Biochemist: Our target is a VOC family protein from Eubacteriales, and the binder is a 67-residue minibinder. Here are the sequences we start from.
Target: MKITGINPQVITKDPEAVIAAFEALGFVRTHCKSGDEGFEFSSVRMEKKKDGDESVEYHVDVISAPTNGLDRDLTTVRINVDDHDAACELLKSKGFTEPPGFGMNVTPSSKYTYLASPSGMIIDVCQHIKNT
Starting binder: SRFEEIEKEYFSLIEELLEEPDLHTKKSRKKLKKVGLYYFEIVGSMSEEVRKEVEKLFDELNKKIKQ

Modelled complex:
Amino acid sequence: MKITGINPQVITKDPEAVIAAFEALGFVRTHCKSGDEGFEFSSVRMEKKKDGDESVEYHVDVISAPTNGLDRDLTTVRINVDDHDAACELLKSKGFTEPPGFGMNVTPSSKYTYLASPSGMIIDVCQHIKNT
Amino acid sequence: SRFEEIEKEYFSLIEELLEEPDLHTKKSRKKLKKVGLYYFEIVGSMSEEVRKEVEKLFDELNKKIKQ
Repeated sequence: MKITGINPQVITKDPEAVIAAFEALGFVRTHCKSGDEGFEFSSVRMEKKKDGDESVEYHVDVISAPTNGLDRDLTTVRINVDDHDAACELLKSKGFTEPPGFGMNVTPSSKYTYLASPSGMIIDVCQHIKNT
Repeated sequence: SRFEEIEKEYFSLIEELLEEPDLHTKKSRKKLKKVGLYYFEIVGSMSEEVRKEVEKLFDELNKKIKQ
């Protein structure tokens, strides 16, 4: 199992405020996903190139959760892997728990799962699926 | 307290989900998402006893989703 990427994510009921904060820091919107049927979350990718080295890009995902499910914003760590199931089993062996039916397990482009540790650390384990 | 209010609504939603005949409807999926968001918000404040009870309820929900 190989780590292929890492980035922060923010799940928020006020995505425009969070996006504006990252824009003020010099991030720009580069990609937007709409929620699918039965999943109301959408996301915006915010990216910024490293000062003095444009081959390095920073990014954060801003995930809209406009339902009445949040009292505050949640932050997560997305970890991209080449073996989603192995990474999830490893994290579960360390006490992480997946709430049932929270997100999509498989889309045309990815397999992903959100898990939380007992102390509240949230990881989004994601394997990108190449269908070309 | 705010934690106690969230905890009460959280268990009420889980009870509703366990009684529903079909968890694949749009209404049920919205409730599952809300349960998940509440869990992520409050899990770090749960006692181990409460967290273990929630994990049992999650196991029941997972069995029901797979039916």
How does the binder sit?

Structural biologist: Mostly through its second and third helices. The binder's Phe40 sits among the target's Pro99, Phe102, Tyr114, Leu115, Ala116 and Ile122. Its Phe58, Leu61, Asn62 and Ile65 lie along the loop around the target's Pro100, while Arg2 and Lys30 form salt bridges with Asp71 and Glu40. Bear in mind that every structure and ranking we discuss is computed; nobody has measured binding here.

Biochemist: The first candidate combines p.Leu32Met, p.Phe58Val and p.Leu61Ala. Leu32 touches the target's Gly101, Phe58 covers Thr97, Pro99 and Pro100, and Leu61 meets Pro100.

Structural biologist: It ranks worse, so the template stands. Met32 still reaches Gly101 and Ala61 still meets Pro100, but Val58 keeps only Pro100. The smaller side chains at 58 and 61 probably cover less of the loop, though the three mutations can't be separated.

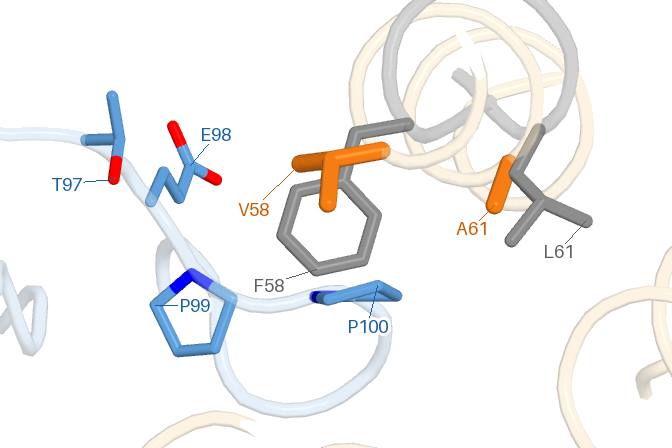
Close-up of p.Phe58Val and p.Leu61Ala, old side chains gray and new ones orange, near the target's Thr97, Glu98, Pro99 and Pro100 in blue. Dashes in these pictures mark polar contacts in a single prediction; the text goes by what most predictions agree on, which may be fewer bonds.

Biochemist: Next, p.Gly36Phe alone. Gly36 makes only slight contact with the target's Pro99 and Phe102.

Structural biologist: This one is predicted to bind far worse, and we keep the template. The model doesn't place Phe36 reliably, so its contacts can't be read. A likely reason is size: a large ring replaces a residue with no side chain, close to the target.

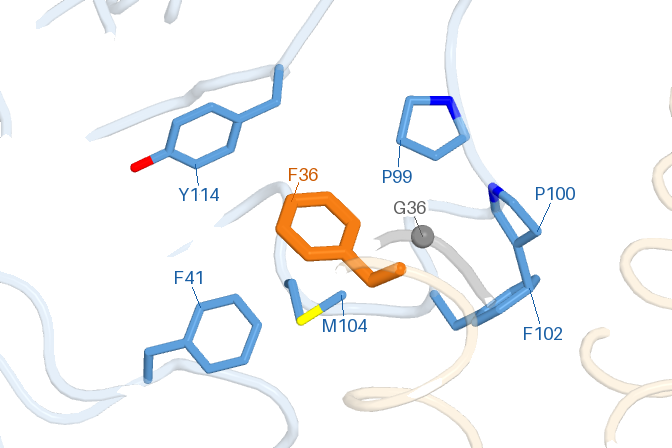
Close-up of p.Gly36Phe, with the target's Pro99, Phe102 and Tyr114 among the residues drawn.

Biochemist: What about p.Lys30Arg? Lys30 has that salt bridge with the target's Glu40.

Structural biologist: It scores about level with the template, which we retain. Arg30 keeps the salt bridge, as expected when one positive charge replaces another.

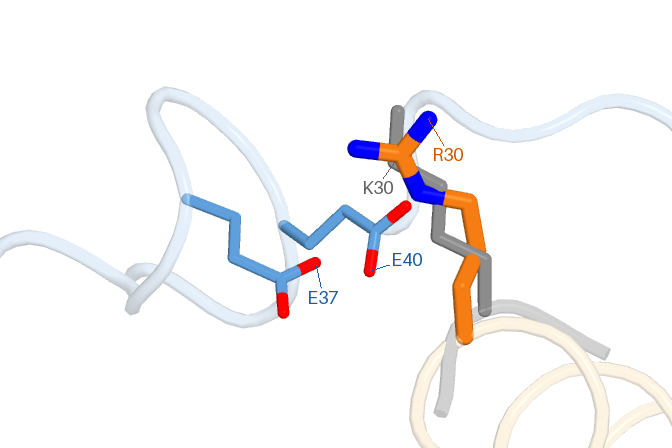
Close-up of p.Lys30Arg beside the target's Glu37 and Glu40.

Biochemist: Now p.Lys33Tyr, p.Tyr38Gln and p.Glu41Leu together. Lys33 lies against the target's Gly38 and Phe39, and Tyr38 against Gly69. Glu41's side chain hydrogen-bonds to the backbone of Asp71 and Arg72, despite the like charge of Asp71.

Structural biologist: The candidate comes out far behind, and the template is unchanged. None of the three new side chains has a trustworthy position. Leu41 can't make side-chain hydrogen bonds, which may contribute, but the blame can't be divided.

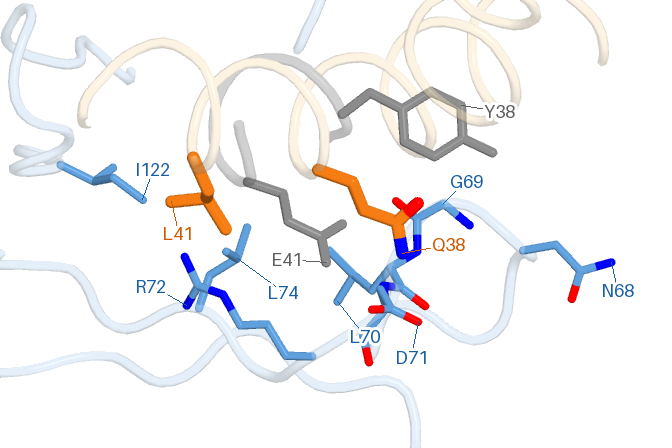
Close-up of p.Glu41Leu and p.Tyr38Gln, the candidate laid onto the earlier design's pose, with the target's Gly69, Leu70, Asp71 and Arg72 among the residues drawn.

Biochemist: Then p.Leu32Ala, p.Phe40Val and p.Asn62Gln. Leu32 touches the target's Gly101, Phe40 fills the pocket you described, and Asn62 meets Pro100.

Structural biologist: The modelled interaction gets much weaker, so this isn't carried forward. The new contacts are too uncertain to describe. Val40 and Ala32 are both smaller than what they replace, so lost greasy contact is a reasonable guess.

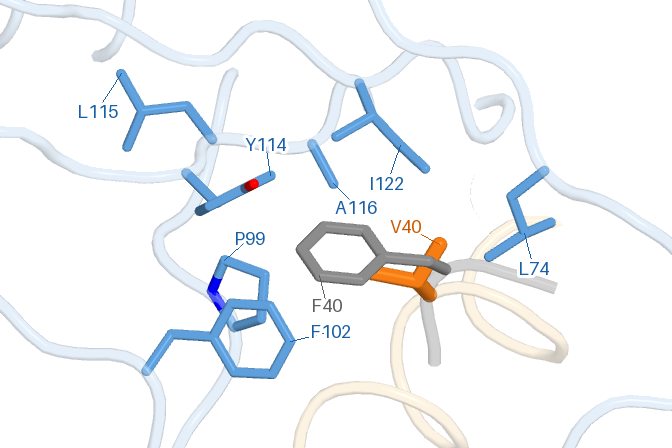
Close-up of p.Phe40Val near the target's Pro99, Phe102, Tyr114, Ala116 and Ile122, among others.

Biochemist: Next come p.Lys33Asn and p.Tyr39Phe. Lys33 rests on the target's Gly38 and Phe39; Tyr39 touches Thr97 and Pro99.

Structural biologist: This pair ranks better and becomes the new template. Asn33's side chain hydrogen-bonds to the backbone of the target's Gly103, while Phe39 keeps both of Tyr39's contacts. The new polar contact may help, even though Lys30 loses its salt bridge. The pair doesn't tell us which mutation matters.

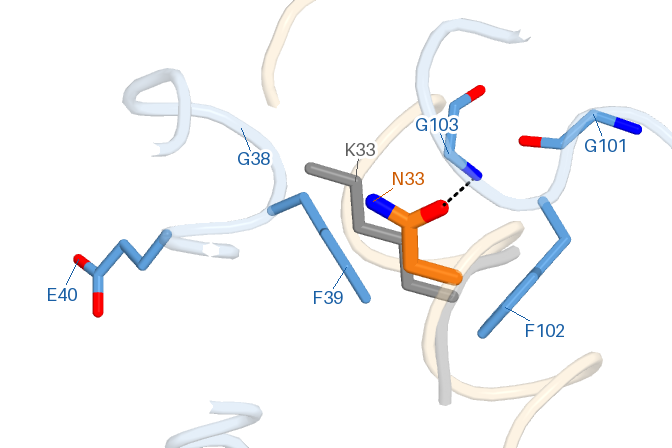
Close-up of p.Lys33Asn, with the target's Gly38, Phe39, Gly101 and Gly103 among the residues drawn.

Biochemist: On that template, p.Phe40Met and p.Val43Lys. Phe40 still fills its pocket, and Val43 has light contact with the target's Ala116 to Pro118 and Gly120.

Structural biologist: It scores far below the template, which remains in place. Neither new side chain is placed with confidence. Met40 gives up the aromatic ring and Lys43 brings a charge; either could hurt.

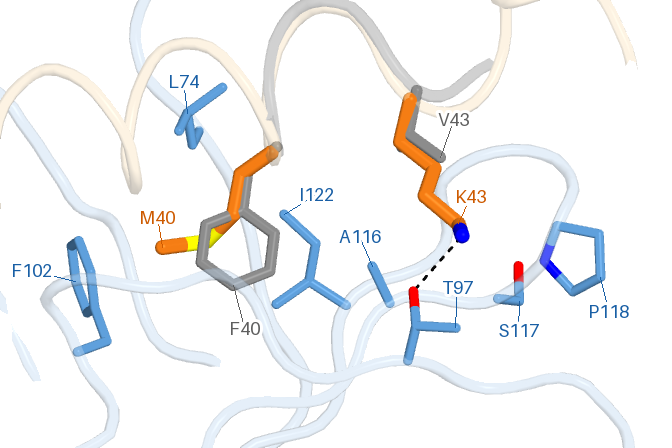
Close-up of p.Phe40Met and p.Val43Lys, with the target's Phe102, Ala116, Ser117 and Pro118 among the residues drawn.

Biochemist: And p.Glu41Gln alone? Glu41 now touches the target's Leu70 and Asp71, with its side chain hydrogen-bonded to Asp71's backbone.

Structural biologist: It comes out ahead, so Gln41 joins the template. Its side chain hydrogen-bonds to the backbone of Gly69 and Asp71 and touches Leu70 and Leu74, while its own backbone bonds to Arg72. Removing a negative charge beside Asp71 probably helps, and here a single mutation carries the whole effect.

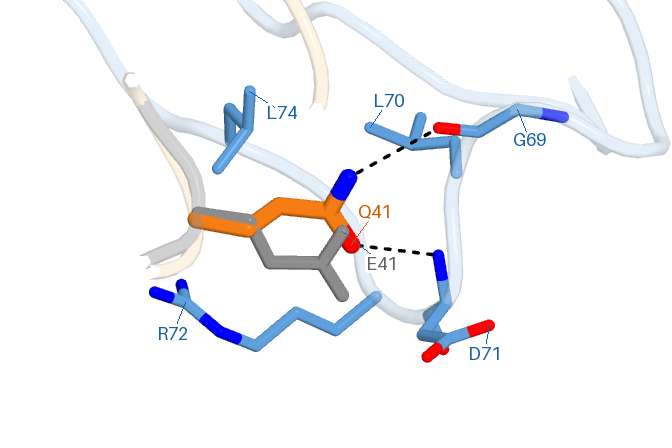
Close-up of p.Glu41Gln near the target's Gly69, Leu70, Asp71, Arg72 and Leu74.

Biochemist: The next candidate has p.Phe3Tyr, p.Ser28Asn and p.Leu37Phe. Phe3 and Ser28 have no steady target contact; Leu37 touches the target's Phe41, Gly69 and Phe102.

Structural biologist: It is predicted to bind much worse, and the template stays. Phe37 keeps Phe102 and picks up Ile11 and Ala65, but leaves Phe41 and Gly69. Arg2 also loses Asp71. These contacts don't account for so large a drop.

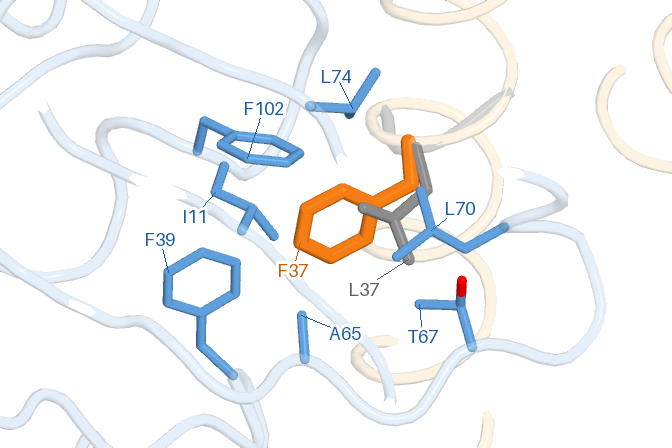
Close-up of p.Leu37Phe, with the target's Ile11, Ala65, Leu70 and Phe102 among the residues drawn.

Biochemist: Now p.Leu37Ser, p.Tyr38Phe and p.Leu61Met. Leu37's contacts are as before, Tyr38 touches the target's Gly69, and Leu61 meets Pro100.

Structural biologist: That ranks worse and is set aside. Ser37 hydrogen-bonds to the target's Asn68 and touches Leu70, but no longer reaches Phe41 or Phe102. Phe38 has only a light touch on Gly69, and Met61 still meets Pro100. Swapping a greasy residue for a small polar one at 37 is a plausible cost, though not an isolated one.

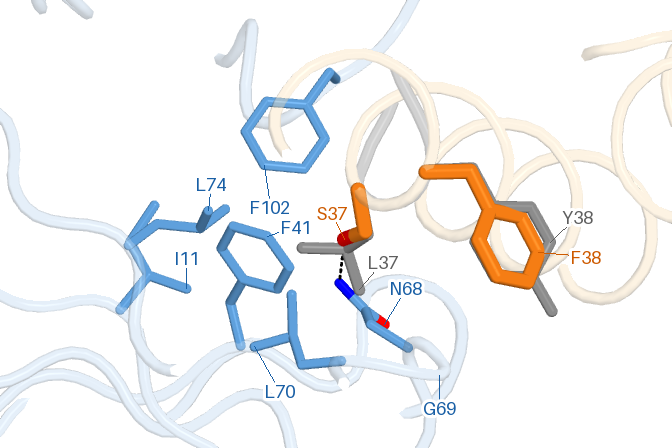
Close-up of p.Leu37Ser and p.Tyr38Phe, with the target's Phe41, Asn68, Gly69 and Phe102 among the residues drawn.

Biochemist: Then p.Asn33Gln, p.Phe39Leu and p.Phe40Leu. Asn33 now touches the target's Phe41, Phe39 covers Thr97 and Pro99, and Phe40 is in its pocket.

Structural biologist: The prediction puts it far behind, leaving the template as it was. Leu40 gains Leu74 but loses Tyr114, Leu115 and Ala116. Leu39 shifts to Pro100, and Gln33 makes only faint contacts. Replacing two aromatic rings with smaller side chains probably costs contact.

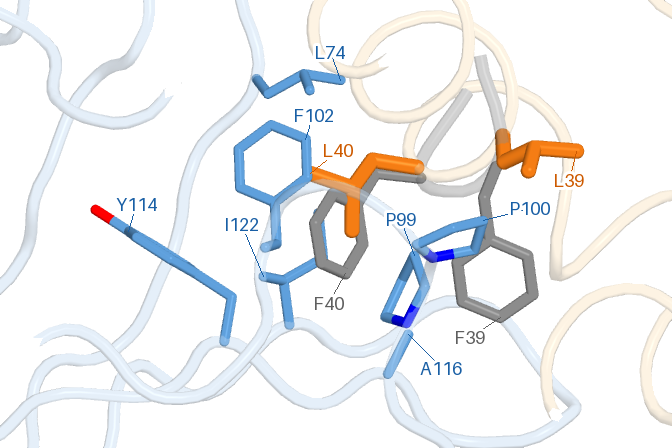
Close-up of p.Phe40Leu and p.Phe39Leu, with the target's Pro99, Pro100, Phe102 and Tyr114 among the residues drawn.

Biochemist: What does p.Phe40Tyr do by itself, in that same pocket?

Structural biologist: It scores far below the template, so Phe40 stays. Tyr40 keeps every contact except Leu115, and its side chain even gains a hydrogen bond to the backbone of the target's Tyr114. The added hydroxyl is probably a poor fit for such a greasy pocket, and the new bond doesn't make up for it.

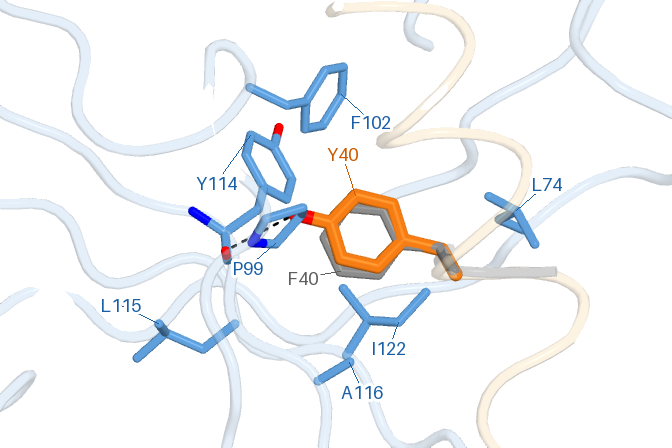
Close-up of p.Phe40Tyr, with the target's Phe102, Tyr114, Leu115 and Ile122 among the residues drawn.

Biochemist: Consider p.Leu37Phe with p.Tyr38Leu. Leu37 touches the target's Phe41, Gly69 and Phe102, and Tyr38 touches Gly69.

Structural biologist: The modelled interaction gets weaker, and we don't adopt it. Phe37 reaches Phe41, Ala65, Leu70 and Phe102, but Leu38 has no steady contact. Losing the aromatic ring at 38 may be the problem.

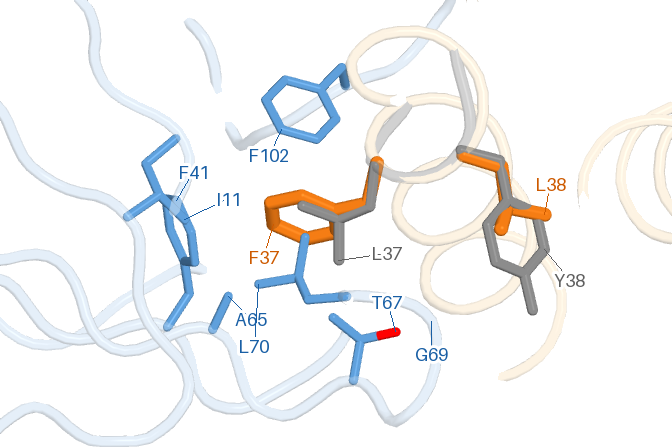
Close-up of p.Leu37Phe and p.Tyr38Leu, with the target's Phe41, Ala65, Gly69 and Phe102 among the residues drawn.

Biochemist: Next, p.Leu32Phe, p.Phe58Ile and p.Leu61Arg. Leu32 touches the target's Pro100 and Gly101, Phe58 covers Thr97, Pro99 and Pro100, and Leu61 meets Pro100.

Structural biologist: It falls far behind, so the template holds. Phe32 touches Gly101 and Phe102, Ile58 keeps only Pro100, and Arg61 has no steady contact. A charged side chain is likely a poor substitute for a greasy one against proline, but the three changes come as a set.

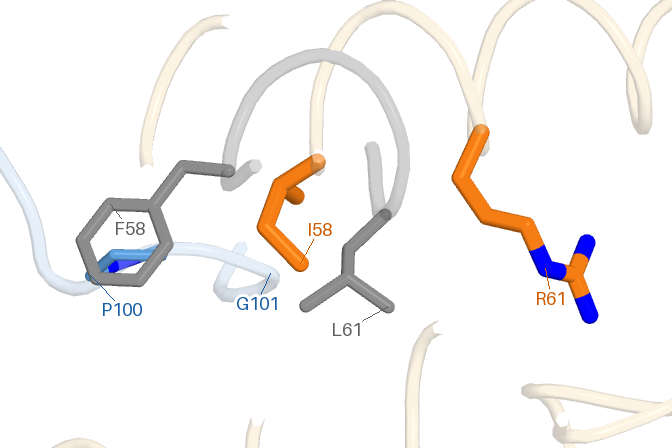
Close-up of p.Phe58Ile and p.Leu61Arg, the old binder laid onto the new pose, near the target's Pro100 and Gly101.

Biochemist: And p.Arg29Phe, p.Gly36Val and p.Gly44Ala? All three original residues have only light contact: Arg29 with the target's Gly38 and Gly101, Gly36 with Pro99 and Phe102, Gly44 with Pro118 to Gly120.

Structural biologist: This ranks far worse and goes no further. Each new side chain gains contact: Phe29 with Glu37 and Gly38, Val36 with Pro99, Ala44 with Ser119. Yet Leu37 loses Phe102 and Phe40 loses Leu115. Added bulk at the glycines may disturb better-placed neighbors.

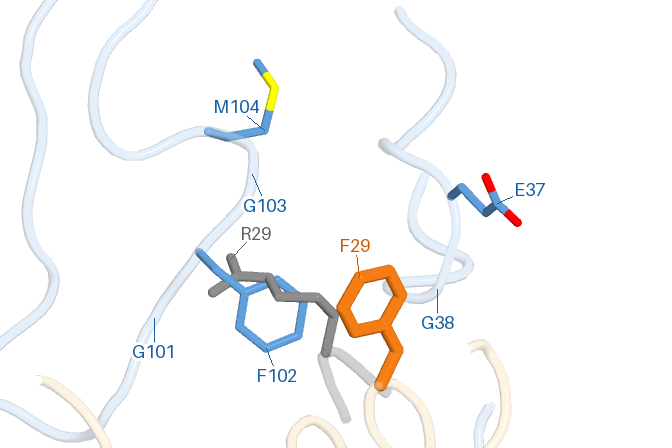
Close-up of p.Arg29Phe, with the target's Glu37, Gly38, Gly101 and Phe102 among the residues drawn.

Biochemist: Now p.Tyr10Met, p.Leu37Phe and p.Ile65Leu. Tyr10 has no steady target contact, Leu37 touches the target's Phe41, Gly69 and Phe102, and Ile65 meets Pro100.

Structural biologist: It is predicted to bind better, and all three mutations enter the template. Phe37 contacts Phe41, Ala65, Leu70 and Phe102, Leu65 still meets Pro100, and Met10 remains clear of the target. A larger ring at 37 may suit this greasy patch, but both earlier candidates with p.Leu37Phe fell, so it can't take the credit alone.

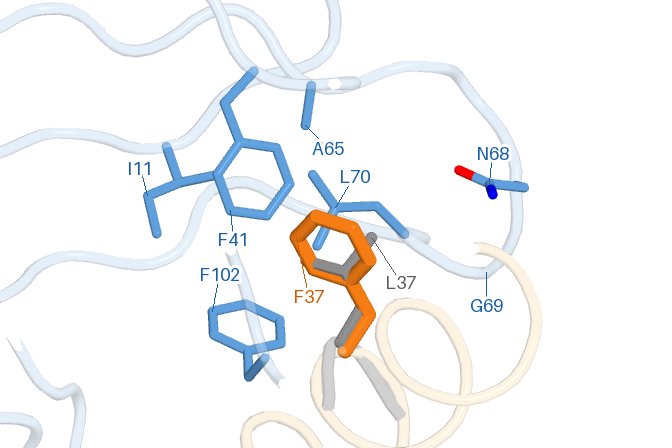
Close-up of p.Leu37Phe, with the target's Phe41, Ala65, Leu70 and Phe102 among the residues drawn.

Biochemist: What if p.Phe39Tyr restores the original residue? Phe39 touches the target's Thr97 and Pro99.

Structural biologist: It ranks about the same, and the template keeps Phe39. Tyr39 has the same two contacts, so the hydroxyl seems to matter little here.

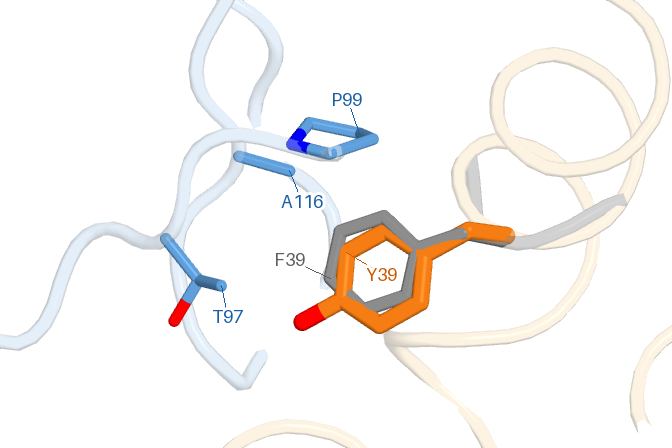
Close-up of p.Phe39Tyr near the target's Thr97, Pro99 and Ala116.

Biochemist: Which design is best overall, then?

Structural biologist: The current template, which carries p.Tyr10Met, p.Lys33Asn, p.Leu37Phe, p.Tyr39Phe, p.Glu41Gln and p.Ile65Leu. It ranks far better than the starting design, and its interface is modelled with confidence.
Best binder: SRFEEIEKEMFSLIEELLEEPDLHTKKSRKKLNKVGFYFFQIVGSMSEEVRKEVEKLFDELNKKLKQ

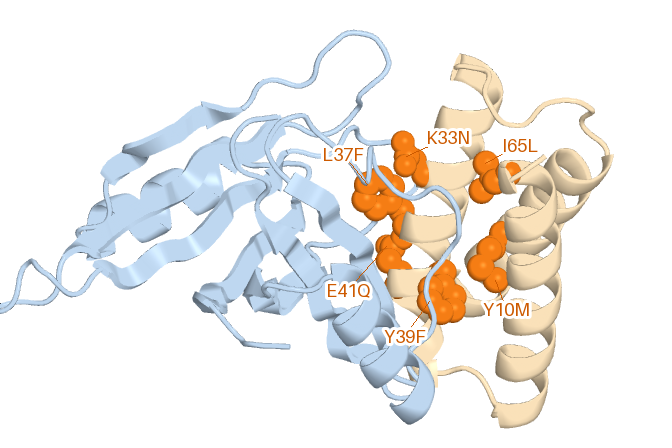
The whole final complex, target pale blue and binder pale orange, with the side chains that differ from the start as orange spheres.

Biochemist: So what does this target want from a binder?

Structural biologist: The predictions favor phenylalanine at 40 above all. Tyrosine alone there is far worse, and valine, methionine and leucine all appear in candidates that fall. Position 41 wants a neutral side chain that can hydrogen-bond to the backbone at Gly69 and Asp71: glutamine beats glutamate in a clean comparison. Gly36 should stay small, since phenylalanine alone is far worse and valine appears in a losing set.

Other lessons are less certain, because mutations came together. Keeping Phe58 and Leu61 against the Pro100 loop looks sensible, as does keeping Tyr38 by Gly69. Asparagine at 33 and phenylalanine at 37 belong to improved designs, but neither is proven alone. Position 39 accepts phenylalanine or tyrosine equally, and position 30 takes either lysine or arginine. What to avoid, on these predictions, is polarity in the Phe40 pocket, bulk at Gly36 and negative charge beside Asp71.